Engineer: Which surface of the target does the binder cover?

Analyst: On this galactose operon repressor from Gracilibacillus boraciitolerans, it covers a largely hydrophobic face of strands and helices, pairing its own first and last strands with target strands.

Engineer: The target sequence is MKKLLSRESPDNIGFIAANDPLAIGALKALNEAKIAVPEQVSLIGINDISISKYVYPSLTSIRIEKELMGKTAVNLMMERLRDDRQICKKVFLETSIVKRETT

The starting minibinder is DRRYYVLNRNGNVVASSDSDTVDDDDNNVVEDEAEVEVDGYTASVRWRARVRIVRDRRGRRRLRFTFRAHVVVRKGGRVLPPDVEFLVFTNTIE

Backbone model:
């Protein structure tokens, strides 16, 4: 984060971090540099962890339904083992953006 | 007109909108995983997110996220044989 800020103008930049903890660390660095979020730099995390709504500014993130995915996988496994299901199933799930204050 | 940078879980830039790498971009993928406990089973959920810059019909730049997830189910450390692939789509971000 610091290296990129020292080499680039901070205006009109967006970051997409692989996960919310990384995004929160980046947010801390931006706040320490007194860079306005979202006005100068916008920031998006992934996985929507519970503390992301409590940071300042609160973190926009993409919610991954990992508990539903796990439950669905277990249910499909049990169905296949219990019933004589011969065809594989593929599951299509929507995800959502939890828009907060970093965008 | 906004520049975008994609950071992997190590904090390294793996793609940016300033270069054609976002458009060329088998390397434009970020990954993570988590474990979830379900009904006495352990489900290991691994996902990959691909981020692309797309243009709508009006020429406006949008971010498209595409997720693919695989789940491995275990009981007591023993991997059980489900083969479920999840395809997950996100709308573009403004």
């Amino acid at each position: 984060m610091k290296k990129l800020l020292s080499r680039e103008s901070p205006d009109n930049i967006g970051f997409i971090a692989a996960n919310d903890p990384l995004a929160i660390g980046a947010l801390k660095a931006l706040n320490e540099a007194k860079i306005a979020v979202p006005e100068q730099v916008s920031l998006i995390g992934i996985n929507d962890i519970s503390i992301s709504k409590y940071v300042y500014p609160s973190l926009t993130s993409i919610r991954i339904e990992k508990e539903l995915m796990g439950k669905t996988a277990v249910n499909l496994m049990m169905e296949r083992l219990r019933d004589d299901r011969q065809i594989c199933k593929k599951v299509f799930l929507e995800t959502s953006i939890v828009k907060r204050e970093t965008t | 007109d906004r520049r975008y940078y994609v950071l992997n879980r190590n904090g390294n830039v793996v793609a940016s909108s300033d270069s054609d790498t976002v458009d060329d971009d088998d390397n434009n993928v970020v990954e993570d995983e988590a474990e979830v406990e379900v009904d006495g089973y352990t489900a290991s959920v691994r996902w990959r997110a691909r981020v692309r810059i797309v243009r709508d019909r009006r020429g406006r730049r949008r971010l498209r996220f595409t997720f693919r997830a695989h789940v491995v189910v275990r009981k007591g450390g023993r991997v059980l044989p489900p083969d479920v692939e999840f395809l997950v789509f996100t709308n573009t971000i403004e």

Analyst: All structures and mutation effects here are computed, not measured.

Engineer: The first step is V30I. Binder loop residue V30 touches target A18. Which way does predicted affinity move?

Analyst: It stays about level. Isoleucine also reaches target I46, to no evident benefit, so V30 stays.

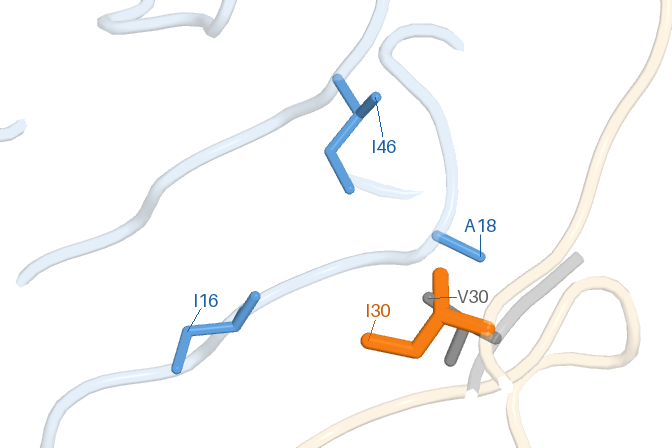
V30I near target A18 and I46, with the old side chain gray, the new orange and target residues blue. In every panel, a dashed line is a polar contact in that particular model; the description keeps to bonds found in a majority of the models.

Engineer: In the binder's last strand, V88 touches target T95 and F89 touches target F92. How would you classify V88F+F89Q?

Analyst: Strongly affinity-enhancing, as modelled, and it becomes the working design. F88 lies against target I64, M69, L93 and T95, while Q89 only grazes T95. The ring probably fills hydrophobic space that valine could not, though neither mutation is tested alone.

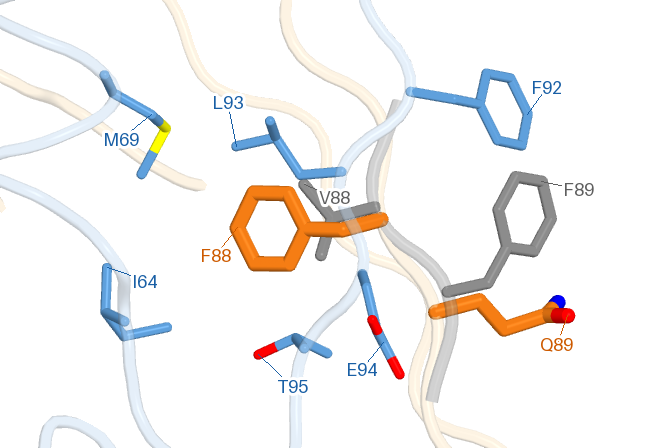
V88F+F89Q with target I64, M69, F92, L93 and T95.

Engineer: Binder L7 touches target F15, V30 touches target A18, and E85 forms a salt bridge with target K90. What's the predicted outcome of L7F+V30A+E85H?

Analyst: A large reduction. F7 and A30 keep their partners, but H85 loses the salt bridge and a backbone bond to target K89. That may loosen the strand pairing, though any of the three could contribute.

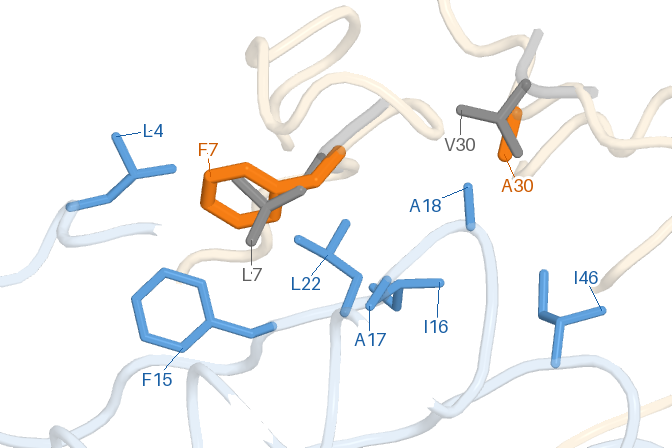
L7F+V30A with target F15, I16 and A18.

Engineer: Binder F65 contacts target I16, I44 and I62, and L87 contacts target K90 and F92. Where does F65N+L87Y send predicted affinity?

Analyst: Sharply downward. Y87 keeps the same contacts, whereas N65 only brushes target I62. A small polar group probably leaves those isoleucines poorly covered.

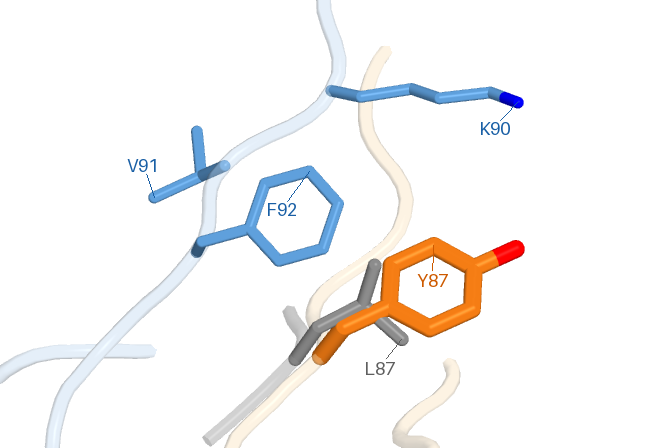
L87Y with target K90, V91 and F92.

Engineer: Binder V30 rests on target A18, V71 on target M69 and A73, and F86 on target M69, T72, V91 and L93. How does V30A+V71T+F86W rate?

Analyst: Strongly affinity-reducing in the prediction. A30 keeps its contact, T71 loses target M69, and W86 barely reaches target V91. Tryptophan may be too bulky for this space between helix and strand, but its effect isn't isolated.

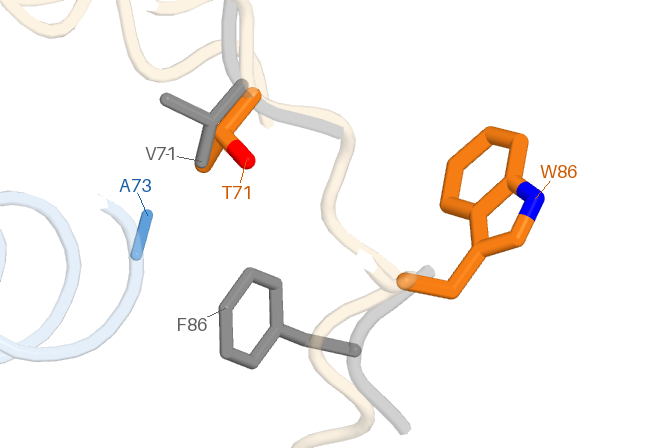
V71T+F86W near target A73, with the old binder laid onto the new pose.

Engineer: Binder V13, in the second strand, grazes target L4. What's the expected outcome of V13P?

Analyst: A reduction. Proline sits more firmly against target L4, so the contacts don't explain the loss.

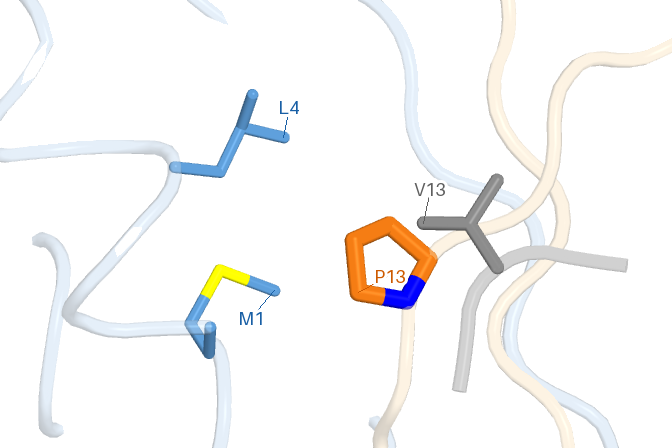
V13P with target M1 and L4.

Engineer: Binder R9 skims target A18 and N19, V13 skims target L4, and N91 has no steady partner. Which way does predicted affinity go with R9E+V13P+N91S?

Analyst: Upward, and all three join the working design. P13 now meets target M1, L4 and F15, while E9 and S91 just brush target L22 and I97, respectively. Since proline alone fared worse, the gain seems to depend on one or both companions.

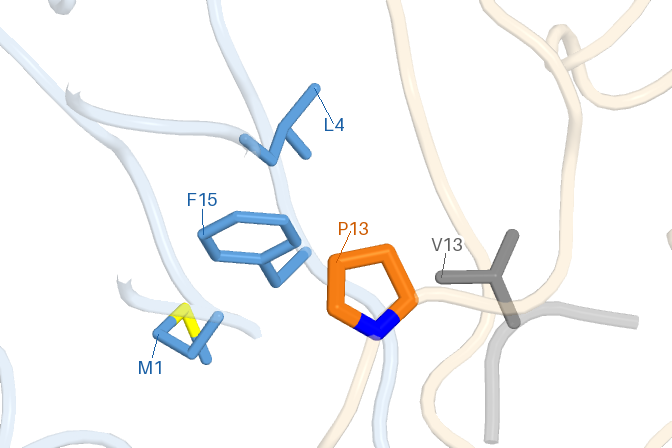
V13P with target M1, L4 and F15.

Engineer: Binder P13 has those three contacts, Y41 touches target V74 and M77, and D83 forms salt bridges with target R80 and R85. What class is P13V+Y41F+D83E?

Analyst: Affinity-reducing, by prediction. V13 only grazes target L4, F41 keeps its partners, and E83 gains target M77 but loses the R85 bridge. Either loss could matter.

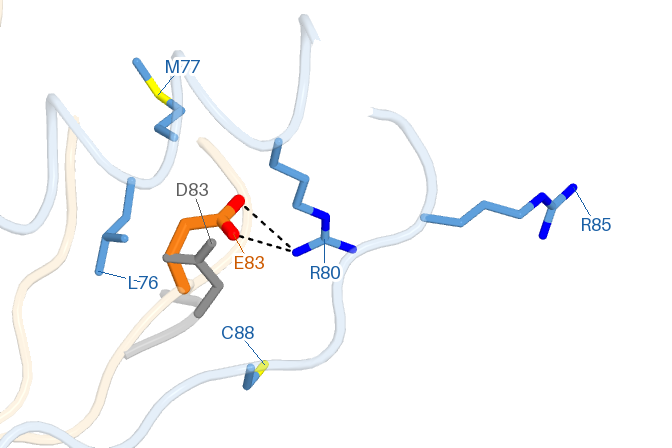
D83E with target M77, R80 and R85.

Engineer: Binder Y4, in the first strand, lies on target G14 and I16. What's the modelled outcome of Y4W?

Analyst: An improvement, and it is kept. W4 adds target F15, S42 and I44. Glycine has no side chain, so target G14 probably leaves room for the broader ring to cover more of the sheet.

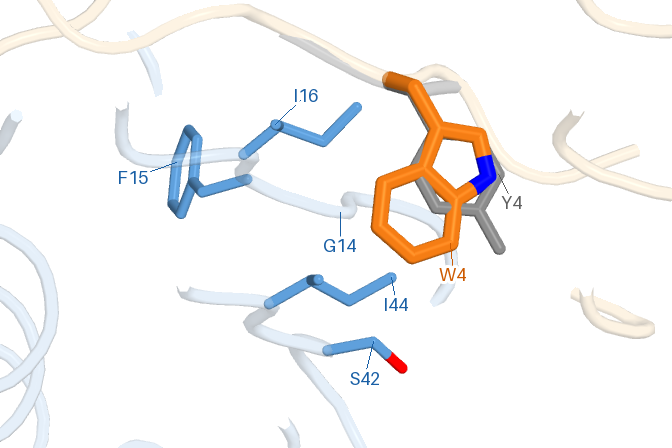
Y4W with target G14, F15, I16, S42 and I44.

Engineer: In the binder's loops, V29 has no steady contact and P81 grazes target R80. Which direction does V29P+P81E take predicted affinity?

Analyst: Upward, and both carry forward. P29 still has no partner, but E81 makes a backbone hydrogen bond with target R80, and binder P82 settles against target A73 and M77. The loop may seat better, though proline at 29 could help indirectly.

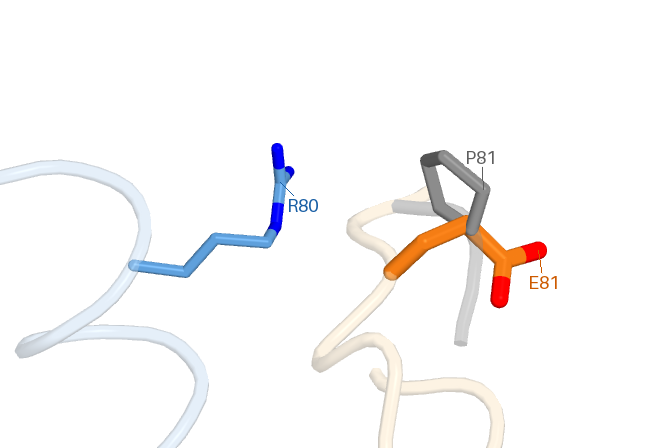
P81E beside target R80.

Engineer: Binder P13 contacts target M1, L4 and F15, and V84 contacts target L76, K89 and V91. How do you classify P13L+V84E?

Analyst: Strongly affinity-reducing, as computed. L13 barely meets target L4. E84 gains a salt bridge to target R80 but leaves K89 and V91, and its charge lies against A73 and L76. The bridge probably cannot repay the lost nonpolar packing.

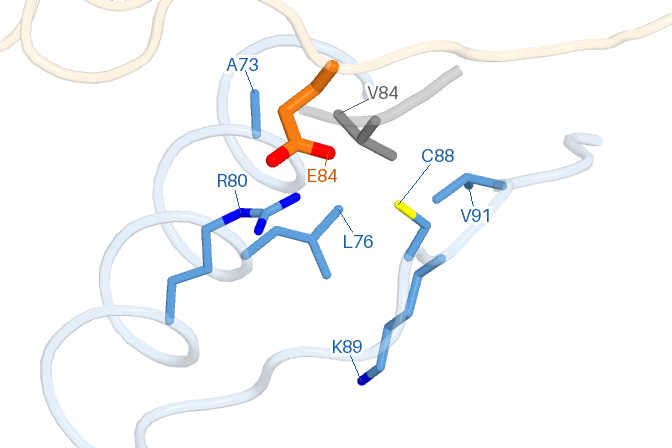
V84E with target A73, L76, R80, K89 and V91.

Engineer: Binder W4 spans target G14, F15, I16, S42 and I44, and P13 covers target M1, L4 and F15. What's the predicted outcome of W4Y+P13V?

Analyst: A reduction. Y4 keeps only target G14 and I16, and V13 has no steady contact. That fits tryptophan's earlier gain, though valine's share is unknown.

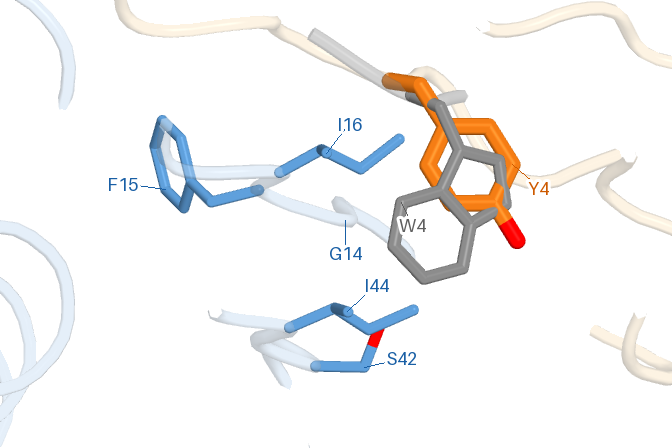
W4Y with target G14, F15, I16, S42 and I44.

Engineer: Binder P82 touches target A73 and M77, F86 sits among target M69, T72, A73, V91 and L93, and T90 meets target I62, T95 and I97. Where does expected affinity go with P82E+F86E+T90P?

Analyst: Far downward. All three lose most or all of their contacts. A charge likely suits the hydrophobic site of F86 poorly, and proline may distort the strand.

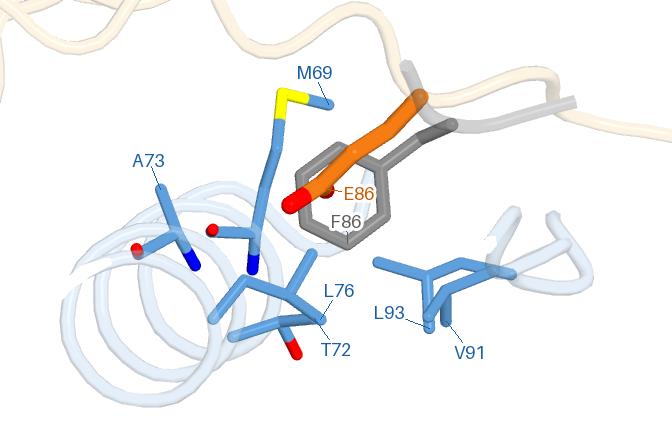
F86E with target M69, T72, A73, V91 and L93.

Engineer: Binder R2 touches target N12 through G14 and hydrogen-bonds to target S42, while R3 pairs by backbone with target N12 and G14. Which class fits R2L+R3A?

Analyst: Neutral in the prediction, and it isn't adopted. L2 loses target G14 and S42, but A3 keeps both backbone bonds, suggesting that pairing matters more here than the arginine side chains.

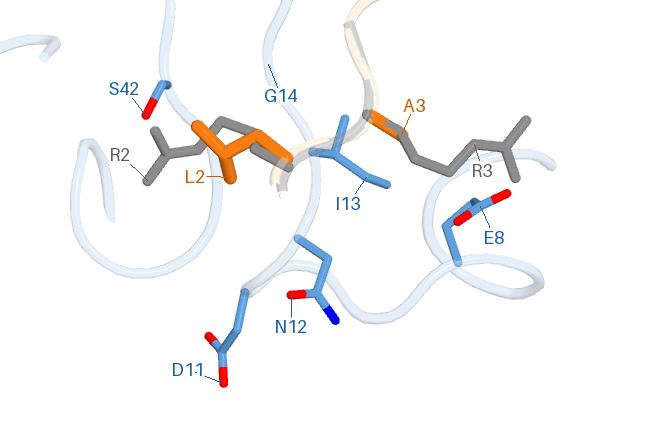
R2L+R3A with target N12, I13, G14 and S42.

Engineer: Binder A43 grazes target G70, and P82 rests on target A73 and M77, with a backbone bond to target R85. What's the computed outcome of A43H+P82D?

Analyst: A large reduction, and the binder shifts position. H43 meets target V74, while D82 forms a salt bridge with target R80 but loses A73 and R85. Histidine may crowd the helix, or the loop may need proline's rigidity.

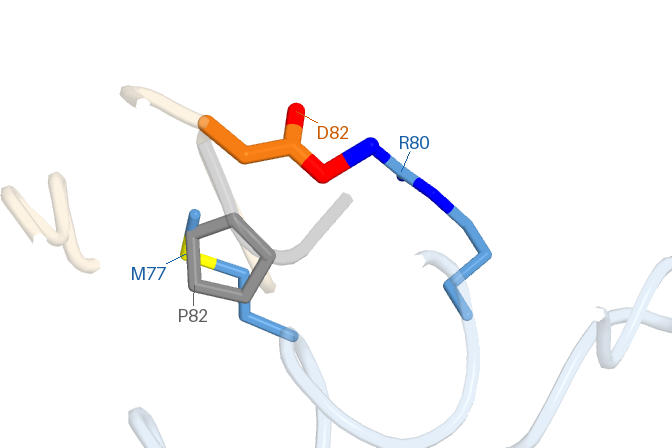
P82D with target M77 and R80, with the old binder laid onto the new pose.

Engineer: Binder Y5 contacts target L4, I13 and F15, and V38 contacts target G70, K71 and V74. Which way does Y5F+V38L move predicted affinity?

Analyst: Hardly at all, so the working design stands. F5 keeps those contacts, suggesting the hydroxyl is dispensable, and L38 loses target V74 without obvious cost.

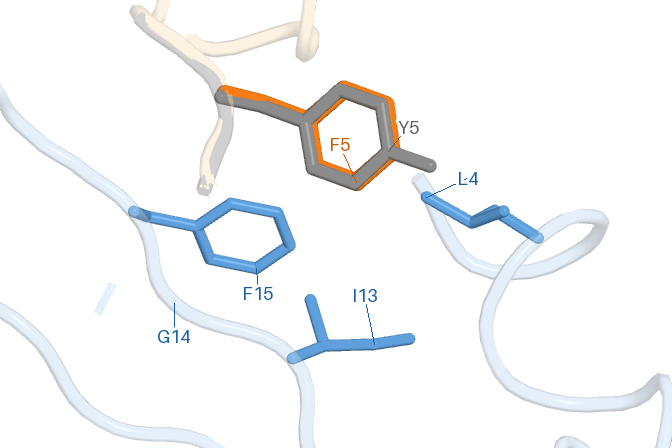
Y5F with target L4, I13 and F15.

Engineer: Binder Y5 has those same partners, V6 brushes target I16, and P13 covers target M1, L4 and F15. How would you classify Y5E+V6Y+P13S?

Analyst: Strongly affinity-reducing, as modelled. Y6 gains packing on target I16, but E5 loses target L4 and I13 and sits near the like-charged target E8. S13 retains only L4. Uncovering this hydrophobic patch and adding repulsion probably both hurt.

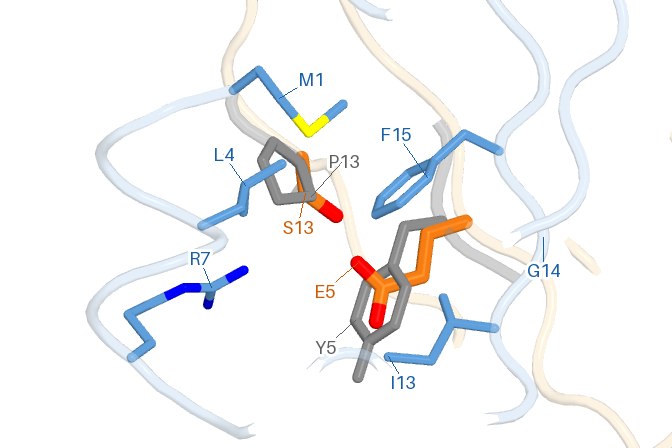
Y5E+P13S with target M1, L4, I13 and F15.

Engineer: Which design comes out best overall?

Analyst: The one carrying Y4W+R9E+V13P+V29P+P81E+V88F+F89Q+N91S, with a confidently modelled interface and predicted binding far better than at the start. Its sequence is DRRWYVLNENGNPVASSDSDTVDDDDNNPVEDEAEVEVDGYTASVRWRARVRIVRDRRGRRRLRFTFRAHVVVRKGGRVLEPDVEFLFQTSTIE

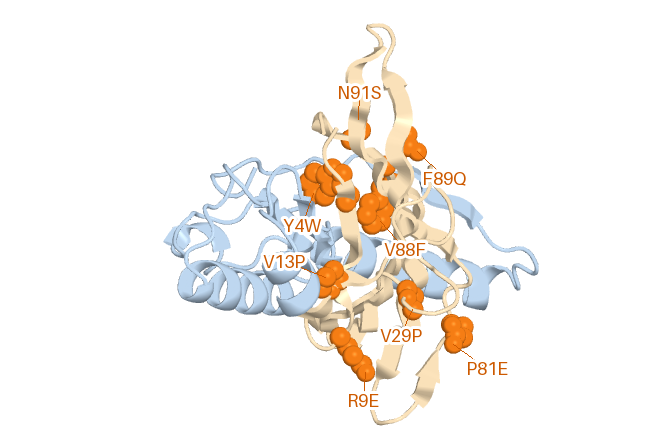
The final complex, with the target pale blue, the binder pale orange and side chains that differ from the start as orange spheres.

Engineer: What does this target want from a binder?

Analyst: The predictions favor backbone pairing with target N12 to A18 and K89 to L93, backed by well-fitted nonpolar side chains. The clearest single gain is tryptophan at binder position 4, over target G14. The best design also has an aromatic ring at binder 5, phenylalanines at 65, 86 and 88 against the target's isoleucines and M69, valine at 84, and E85 opposite target K90. Proline suits binder 82, and appears to suit 13 only in the right company.

Mostly on the evidence of combined mutations, the predictions disfavor polar or charged groups at binder 5, 65, 82, 84 and 86, even when a salt bridge forms, and extra bulk at 43 or 86.